# Tuning a nanobody against a DUF5678 protein

How do you hold on to a surface that is both oily and charged? This site, on a bacterial DUF5678 domain-containing protein, mixes aromatic and aliphatic side chains with acidic ones across helices, strands and a loop. A binder has to cover the greasy parts without burying charges that have no partner.

The target sequence: MLKRGTPEFERYWEDQEWALDHYTELMAQYLDQWVAVVNKQVVAAGEGIKEARRVAKEKTGEEHIPVIFLEGSFRVY

The starting nanobody (VHH), numbered sequentially along the chain: DVQLQESGGGLVQAGGSLRLSCAASGSISDPFFMGWWRQAPGKEREFVARIRFDGRTKLADSVKGRFTISIDSAENTLALQMNRLKPEDTAVYYCFALDNRIYWGQGTQVTVSS

Computed backbone of the complex, before any changes:
Amino acid sequence: MLKRGTPEFERYWEDQEWALDHYTELMAQYLDQWVAVVNKQVVAAGEGIKEARRVAKEKTGEEHIPVIFLEGSFRVY
Amino acid sequence: DVQLQESGGGLVQAGGSLRLSCAASGSISDPFFMGWWRQAPGKEREFVARIRFDGRTKLADSVKGRFTISIDSAENTLALQMNRLKPEDTAVYYCFALDNRIYWGQGTQVTVSS
Repeated sequence: MLKRGTPEFERYWEDQEWALDHYTELMAQYLDQWVAVVNKQVVAAGEGIKEARRVAKEKTGEEHIPVIFLEGSFRVY
Repeated sequence: DVQLQESGGGLVQAGGSLRLSCAASGSISDPFFMGWWRQAPGKEREFVARIRFDGRTKLADSVKGRFTISIDSAENTLALQMNRLKPEDTAVYYCFALDNRIYWGQGTQVTVSS
């Protein structure tokens, strides 16, 4: 369980924030894909959120990984 | 799903102030980033400000000291207080939110005349 104030919680936020800061360049590489981010790097990507999370967990051993969809439309949701 | 609706835009003279609001509908159950981007005619969209749900903020250098971002904790309402406005701040301002997806509002026009 991810708890506030722990190093794991802060890393999740940092990785999520990294993805936001690099959203345009990530979208250029991973258009319409789910990307899993650990330690400010994309460690898995795919067309399904569950698979991207599973692969990322296998590679890194992390329990709580932000997985973000890179939507091709950047203007209006 | 989250839907975002901006309000508070308008015409203001240089040196003036405006307060933008962004109402979120739908469930935002986890801590998320919310914030603002803007786009002037003929220019690329640029970052303005964001806030982590725990209150930590970041502002673009061009607006530091003039703009303040906040969340009204009671209402799921994001706000952007814009002071000492300049003609260069003229743009369509878009609210955004990020969880596993990025959500955008429709935009609200801010026009700063000299």

Nothing here has been assayed; the structures and all effects on binding are model predictions. Each mutant changes only the binder and is compared with the baseline, the best design so far.

## Phe32Asp + Thr57Ile

In the binder's CDR1, Phe32 only grazes target Trp13, while Thr57 in CDR2 makes no lasting contact. Would these mutations tighten or loosen the grip?

Tighten it, the model predicts, and both enter the baseline. Asp32 rests against Trp13 and hydrogen-bonds to target Gln16; Ile57 stays out of contact. Binder Arg101 also gains a salt bridge to target Glu71. The new polar contacts may help, though neither mutation is tested alone.

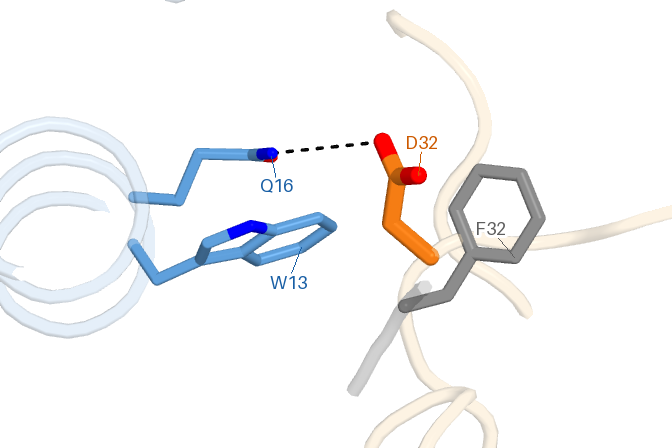
Phe32Asp beside target Trp13 and Gln16, with the old side chain gray, the new one orange and target residues blue. Throughout, dashed lines are the polar contacts of just the one model drawn; the text follows the consensus of the predictions, so the two can differ.

## Phe33Arg + Arg56Asn + Ile102Leu

CDR1's Phe33 covers target Trp13, Gln16, Glu17 and Leu20. Arg56 in CDR2 brushes Glu17, and Ile102 in CDR3 meets target Leu20 and Tyr23. Does this trio raise, lower or preserve binding?

It lowers predicted binding. Arg33 hydrogen-bonds to Gln16 and pairs with Glu17 but gives up Trp13 and Leu20. Asn56 has no stable partner, and Leu102 adds target Phe74. Polar bonds may be poor compensation for the ring's hydrophobic cover.

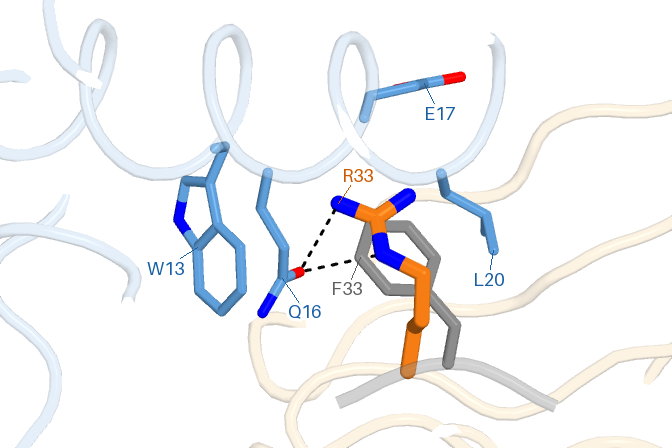
Phe33Arg with target Trp13, Gln16, Glu17 and Leu20.

## Arg50Gly + Phe53Tyr

In CDR2, Arg50 lies against target Glu17 and forms a salt bridge with Asp21, while Phe53 touches target Phe9 and Trp13. What is the predicted effect on binding?

Negative. Gly50 loses both contacts and the binder shifts, with Tyr53 meeting target Arg4, Phe9 and the Gly5 backbone. Removing a positive charge from beside the acidic helix plausibly loosens an anchor.

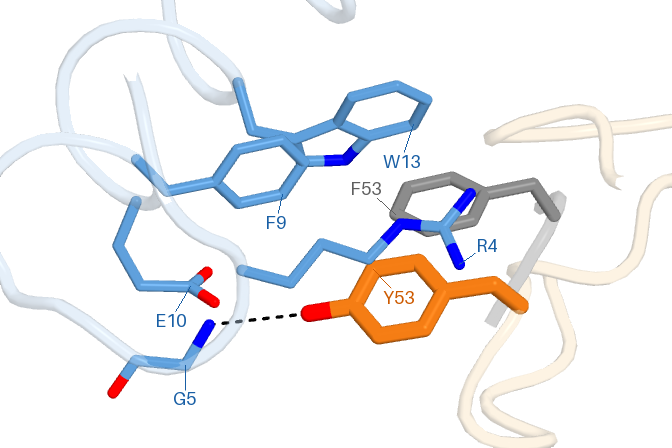
Phe53Tyr with target Arg4, Gly5, Phe9, Glu10 and Trp13.

## Asp54Asn + Leu98Asn

CDR2's Asp54 skims target Arg4, and CDR3's Leu98 nestles against target Leu20 and Ile68. Should this pair go into affinity maturation?

No; it is predicted to undermine binding badly. The model cannot place this mutant reliably, so there are no new contacts to read. A small polar amide is probably a poor match for the oily patch at Leu20 and Ile68.

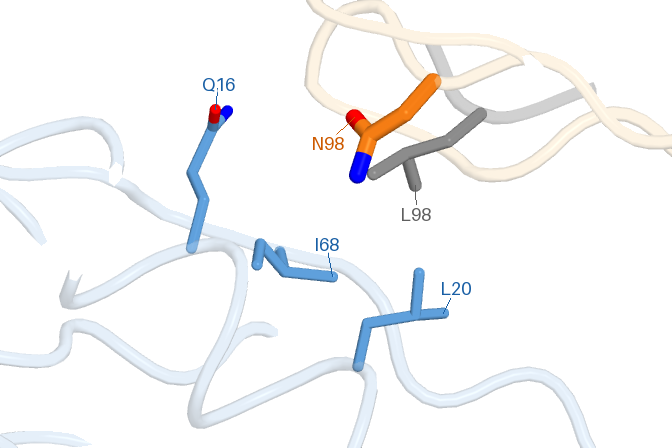
Leu98Asn with target Gln16, Leu20 and Ile68.

## Arg56Lys + Leu98Tyr

Binder Arg56 makes only glancing contact with target Glu17, and Leu98 sits against target Leu20 and Ile68. Is this mutant predicted to strengthen or weaken binding?

To strengthen it, and it becomes the baseline. Lys56 forms a salt bridge with Glu17. Tyr98 keeps both hydrophobic contacts and hydrogen-bonds to target Gln16, while framework Trp37 now reaches target Tyr23. A ring may fill the patch better than leucine, though the salt bridge could matter as much.

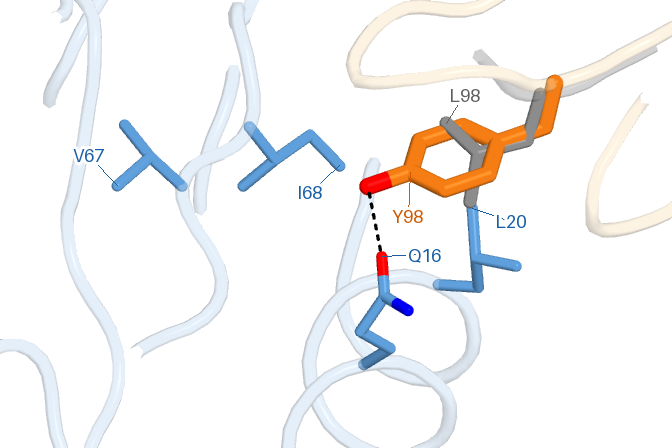
Leu98Tyr with target Gln16, Leu20, Val67 and Ile68.

## Phe53Asn + Asn100Gly

Binder Phe53 now leans on target Arg4 and Trp13. CDR3's Asn100 hydrogen-bonds to the backbone of target Val67, and its own backbone bonds to that of Phe69. Do these mutations reduce affinity?

Yes, predicted affinity falls. Asn53 hardly reaches Trp13. Gly100 keeps the Phe69 bond but has no side chain for Val67, and binder Arg101 loses its bridge to target Glu71. Glycine's flexibility may loosen CDR3 along the target strand.

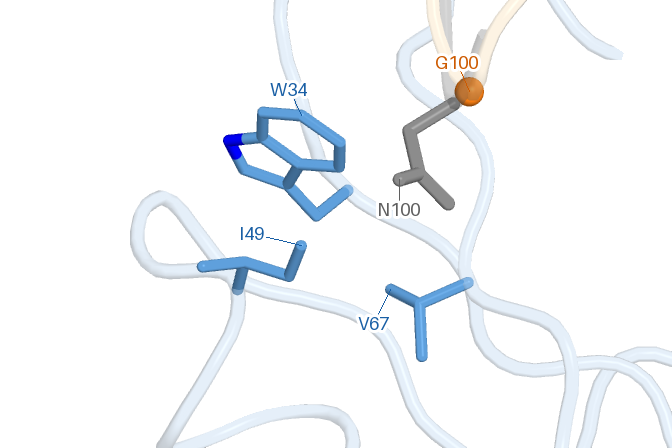
Asn100Gly with target Trp34, Ile49 and Val67.

## Arg50Pro + Phe53Tyr + Arg101Asn

Binder Arg50 bridges to target Asp21, and Phe53 touches target Arg4 and Trp13. CDR3's Arg101 lies on target Phe69, pairs with Glu71 and hydrogen-bonds to Tyr77. Would replacing all three tighten or loosen the grip?

Loosen it sharply, by prediction, and no dependable binding arrangement emerges. Both arginines face acidic partners that neutral replacements cannot pair with, and proline may also distort the binder's backbone.

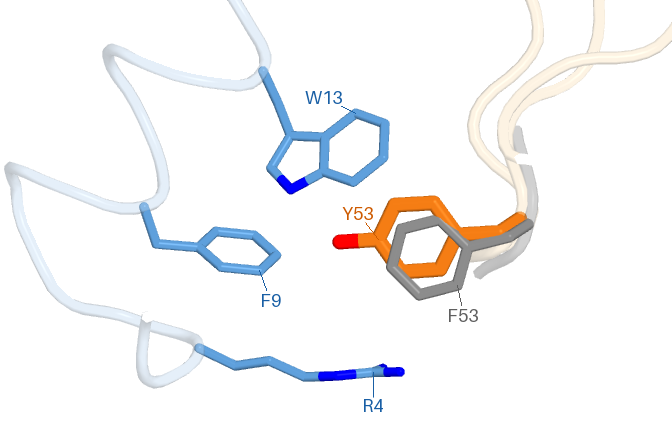
Phe53Tyr, laid onto the baseline's pose, with target Arg4, Phe9 and Trp13.

## Asp32Asn + Phe33Arg + Phe53Trp

All three original binder residues touch target Trp13, with Phe33 also covering Glu17 and Leu20, and Phe53 reaching Arg4. Is binding raised, lowered or preserved?

Predicted binding is greatly lowered. Trp53 spreads across target Phe9, Glu10, Trp13, Glu14 and Glu17, but Asn32 and Arg33 lose steady contact. The bigger ring apparently cannot make up for CDR1 letting go.

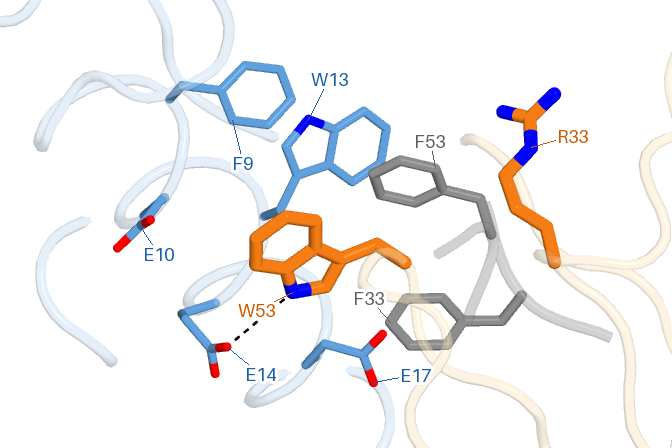
Phe53Trp + Phe33Arg with target Phe9, Glu10, Trp13, Glu14 and Glu17, the baseline binder laid onto the mutant's pose.

## Asn100Gly + Ile102Met

Binder Asn100 holds the target backbone at Val67 and Phe69, while Ile102 meets target Leu20 and Tyr23. What is the predicted effect on binding?

Negative. Met102 keeps only Tyr23. With Gly100, the Val67 bond and binder Arg101's bridge to target Glu71 disappear again, a repeat that points toward the glycine.

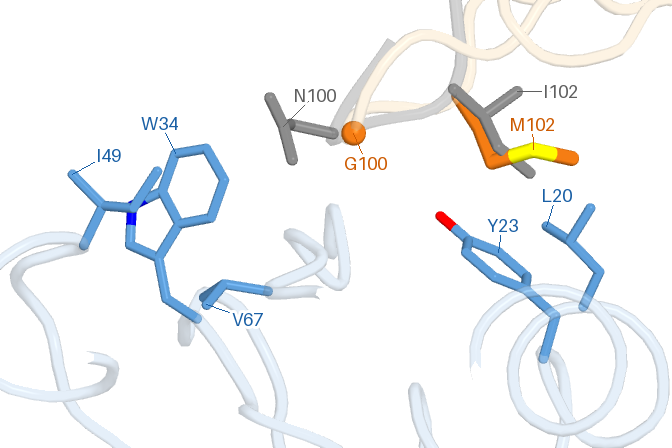
Asn100Gly + Ile102Met with target Leu20, Tyr23, Trp34, Ile49 and Val67.

## Phe33Leu + Phe53Tyr + Tyr98Lys

Binder Phe33 covers target Trp13, Glu17 and Leu20, and Phe53 touches Arg4 and Trp13. Tyr98 contacts target Gln16, Leu20 and Ile68. Does this set belong in affinity maturation?

No; modelled binding suffers heavily. Leu33 only skims Trp13 and Leu20, Tyr53 keeps Trp13, and binder Lys56 loses its bridge to Glu17. Lys98 retains tyrosine's partners but brings a charge to an oily patch. Position 33 may need a ring's breadth as well as its hydrophobicity.

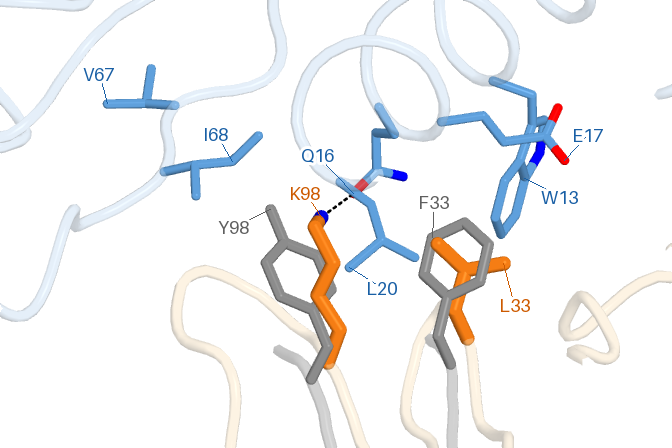
Tyr98Lys + Phe33Leu with target Trp13, Gln16, Glu17, Leu20, Val67 and Ile68.

## Lys56Asn + Arg101Tyr

Binder Lys56 pairs with target Glu17, and Arg101 engages target Phe69, Glu71 and Tyr77. Should we expect stronger or weaker binding?

Much weaker, the model predicts, and it finds no trustworthy fit. Tyrosine could in principle stack on Phe69, but neither replacement can form a salt bridge, so the lost charges are a likely cause.

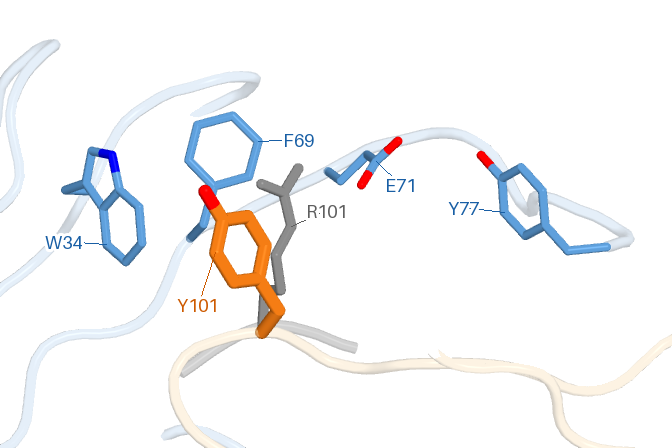
Arg101Tyr with target Trp34, Phe69, Glu71 and Tyr77.

## Phe53Ile + Asn100Gly

Binder Phe53 rests on target Arg4 and Trp13, and Asn100 bonds to the target strand at Val67 and Phe69. Does this pair reduce affinity?

Yes, computed affinity decreases. Ile53 still touches Trp13, while Gly100 keeps only the Phe69 backbone bond. Binder Arg101's salt bridge survives this time, so the missing asparagine side chain may be a cost in itself.

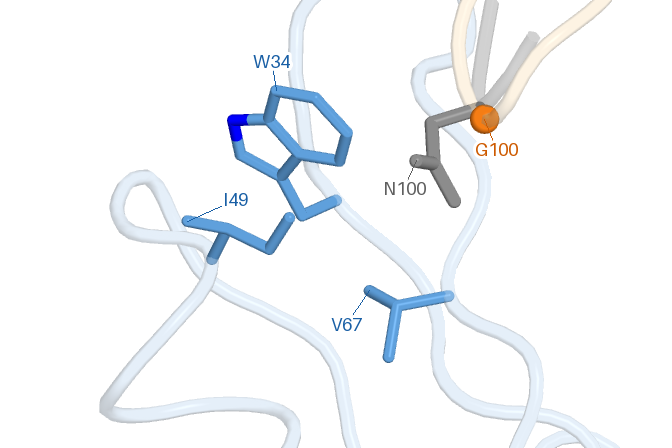
Asn100Gly with target Trp34, Ile49 and Val67.

## Tyr98Ile + Asn100Arg + Arg101Asn

In CDR3, Tyr98 meets target Gln16, Leu20 and Ile68, Asn100 holds the target strand, and Arg101 engages target Phe69, Glu71 and Tyr77. Would these mutations tighten or loosen the grip?

Loosen it greatly, in the model. The binder shifts: Ile98 leaves Ile68 and gains target Trp13, Arg100 has no lasting partner, and Asn101 merely brushes target Trp34 and Ile49. Moving the arginine along by one position apparently cannot preserve the loop's hold.

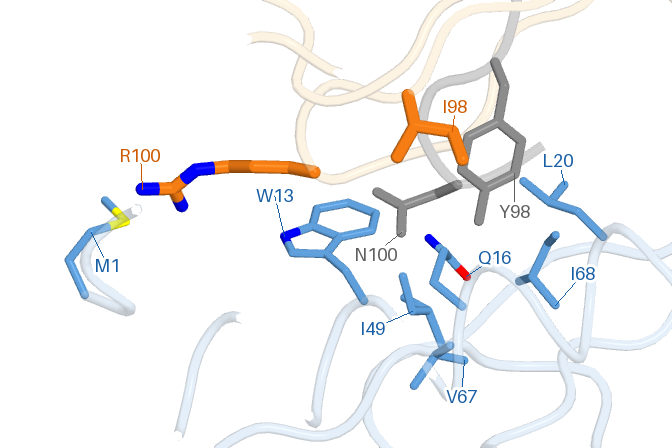
Tyr98Ile + Asn100Arg with target Met1, Trp13, Gln16, Leu20, Ile49, Val67 and Ile68.

## Phe53Asn + Tyr98Phe + Ile102Met

Binder Phe53 touches target Arg4 and Trp13. Tyr98 hydrogen-bonds to target Gln16 and lies against Leu20 and Ile68, while Ile102 meets Leu20 and Tyr23. Does the trio raise, lower or preserve binding?

It raises predicted binding, and all three join the baseline. Asn53 just grazes Trp13, Phe98 keeps Leu20 and Ile68 without the hydrogen bond, and Met102 keeps Tyr23. Binder Arg50 now reaches Leu20, but the contacts do not clearly explain the gain. Asn53 and Met102 each fared worse alongside Gly100, which casts further suspicion on the glycine.

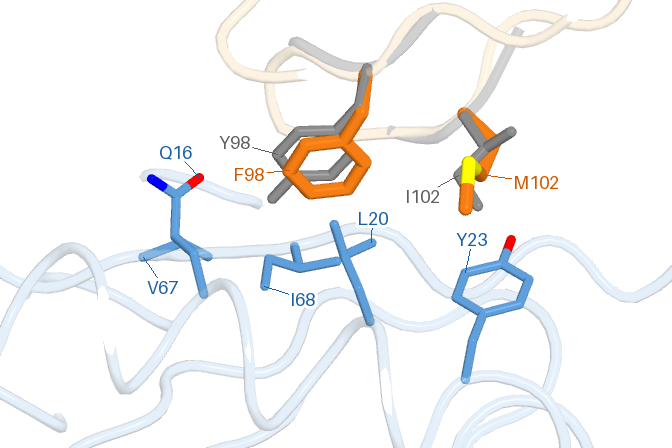
Tyr98Phe + Ile102Met with target Gln16, Leu20, Tyr23, Val67 and Ile68.

## Pro31Leu + Asn100Gly + Met102Ile

CDR1's Pro31 has no regular partner, Asn100 bonds to target Val67 and Phe69, and Met102 touches target Tyr23. What is the predicted effect on binding?

Negative. Leu31 finds no partner either and Ile102 keeps Tyr23, but Gly100 drops the Val67 bond. Binder Arg101 and Trp104 also lose their hydrogen bonds to target Tyr77, perhaps because the loop sits less firmly.

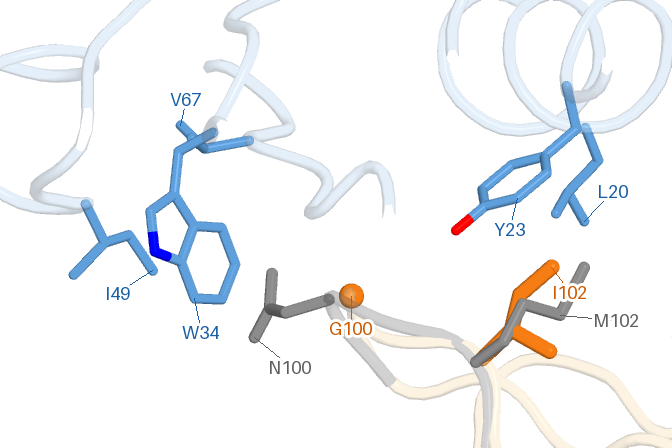
Asn100Gly + Met102Ile with target Leu20, Tyr23, Trp34, Ile49 and Val67.

## Phe33Lys + Asn100Thr

Binder Phe33 spans target Trp13, Gln16, Glu17 and Leu20, while Asn100 holds the backbone of target Val67 and Phe69. Are these mutations worth taking into affinity maturation?

No; predicted binding drops steeply, and the binder shifts. Lys33 bonds to Gln16 and Glu17 and keeps Leu20, but loses Trp13. Thr100 keeps Phe69 and trades Val67 for target Trp34. The new contacts seem unable to replace the ring and the amide.

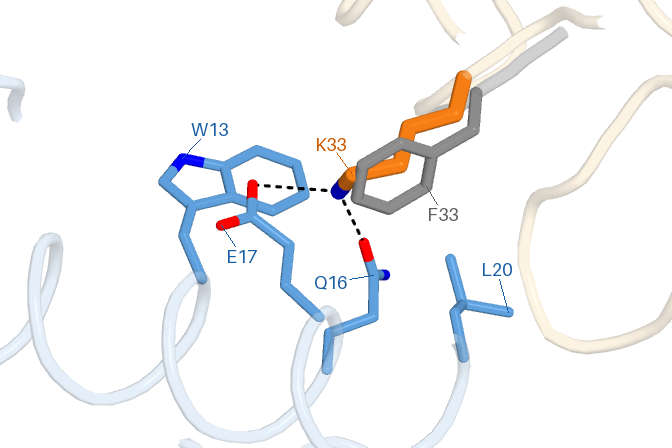
Phe33Lys with target Trp13, Gln16, Glu17 and Leu20.

## Asp32Glu + Phe33Asp

Binder Asp32 rests on target Trp13, and Phe33 covers Trp13, Gln16, Glu17 and Leu20. Is this pair predicted to strengthen or weaken binding?

To weaken it. Glu32 keeps Trp13 and adds a hydrogen bond to Gln16, but Asp33 retains only Leu20. It covers less of the helix and puts a negative charge near Glu17, both probably unfavorable.

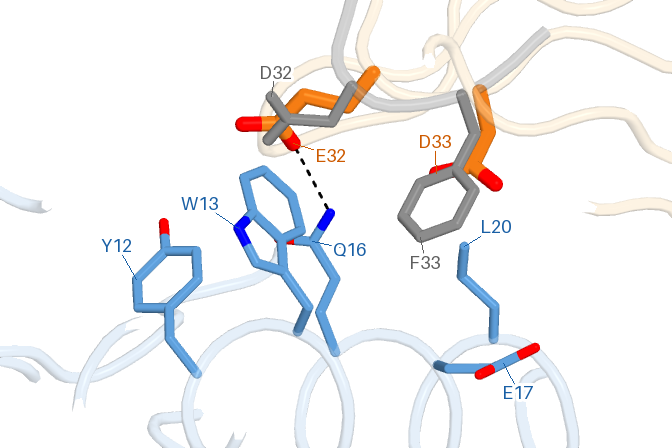
Phe33Asp + Asp32Glu with target Tyr12, Trp13, Gln16, Glu17 and Leu20.

## What this target wants

The best design carries Phe32Asp + Phe53Asn + Arg56Lys + Thr57Ile + Leu98Phe + Ile102Met. It is predicted to bind far better than the start, with a confidently modelled interface.

Its sequence: DVQLQESGGGLVQAGGSLRLSCAASGSISDPDFMGWWRQAPGKEREFVARIRNDGKIKLADSVKGRFTISIDSAENTLALQMNRLKPEDTAVYYCFAFDNRMYWGQGTQVTVSS

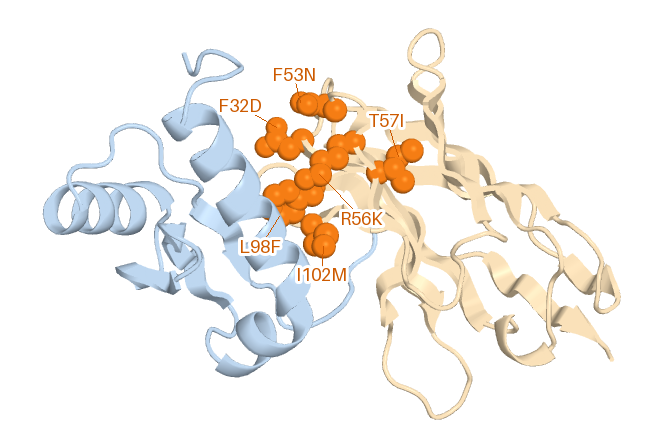
The final complex, target pale blue and binder pale orange, with side chains that differ from the start as orange spheres.

Because the mutations come in groups, lessons about single positions are inferences. The predictions favor aromatic rings at binder position 33, over target Trp13 and Leu20, and at 98, against Leu20 and Ile68, where no hydroxyl seems necessary. Around them, they favor positive charge: binder Arg50 and Lys58 toward target Asp21, and Arg52 and Lys56 toward Glu17.

In CDR3, they favor Asn100 for the target's backbone at Val67 and Phe69, Arg101 for Phe69, Glu71 and Tyr77, and a hydrophobic residue at 102 for Tyr23. The framework contributes too, with binder Trp37 on target Tyr23, and Arg45 and Trp104 on target Phe74. Binder positions 32 and 53 can do without their rings.

The predictions argue against charged or aliphatic replacements for binder Phe33, asparagine or lysine at 98, and giving up Arg50, Asn100 or Arg101. On this surface, an extra polar bond seems poor payment for lost hydrophobic cover.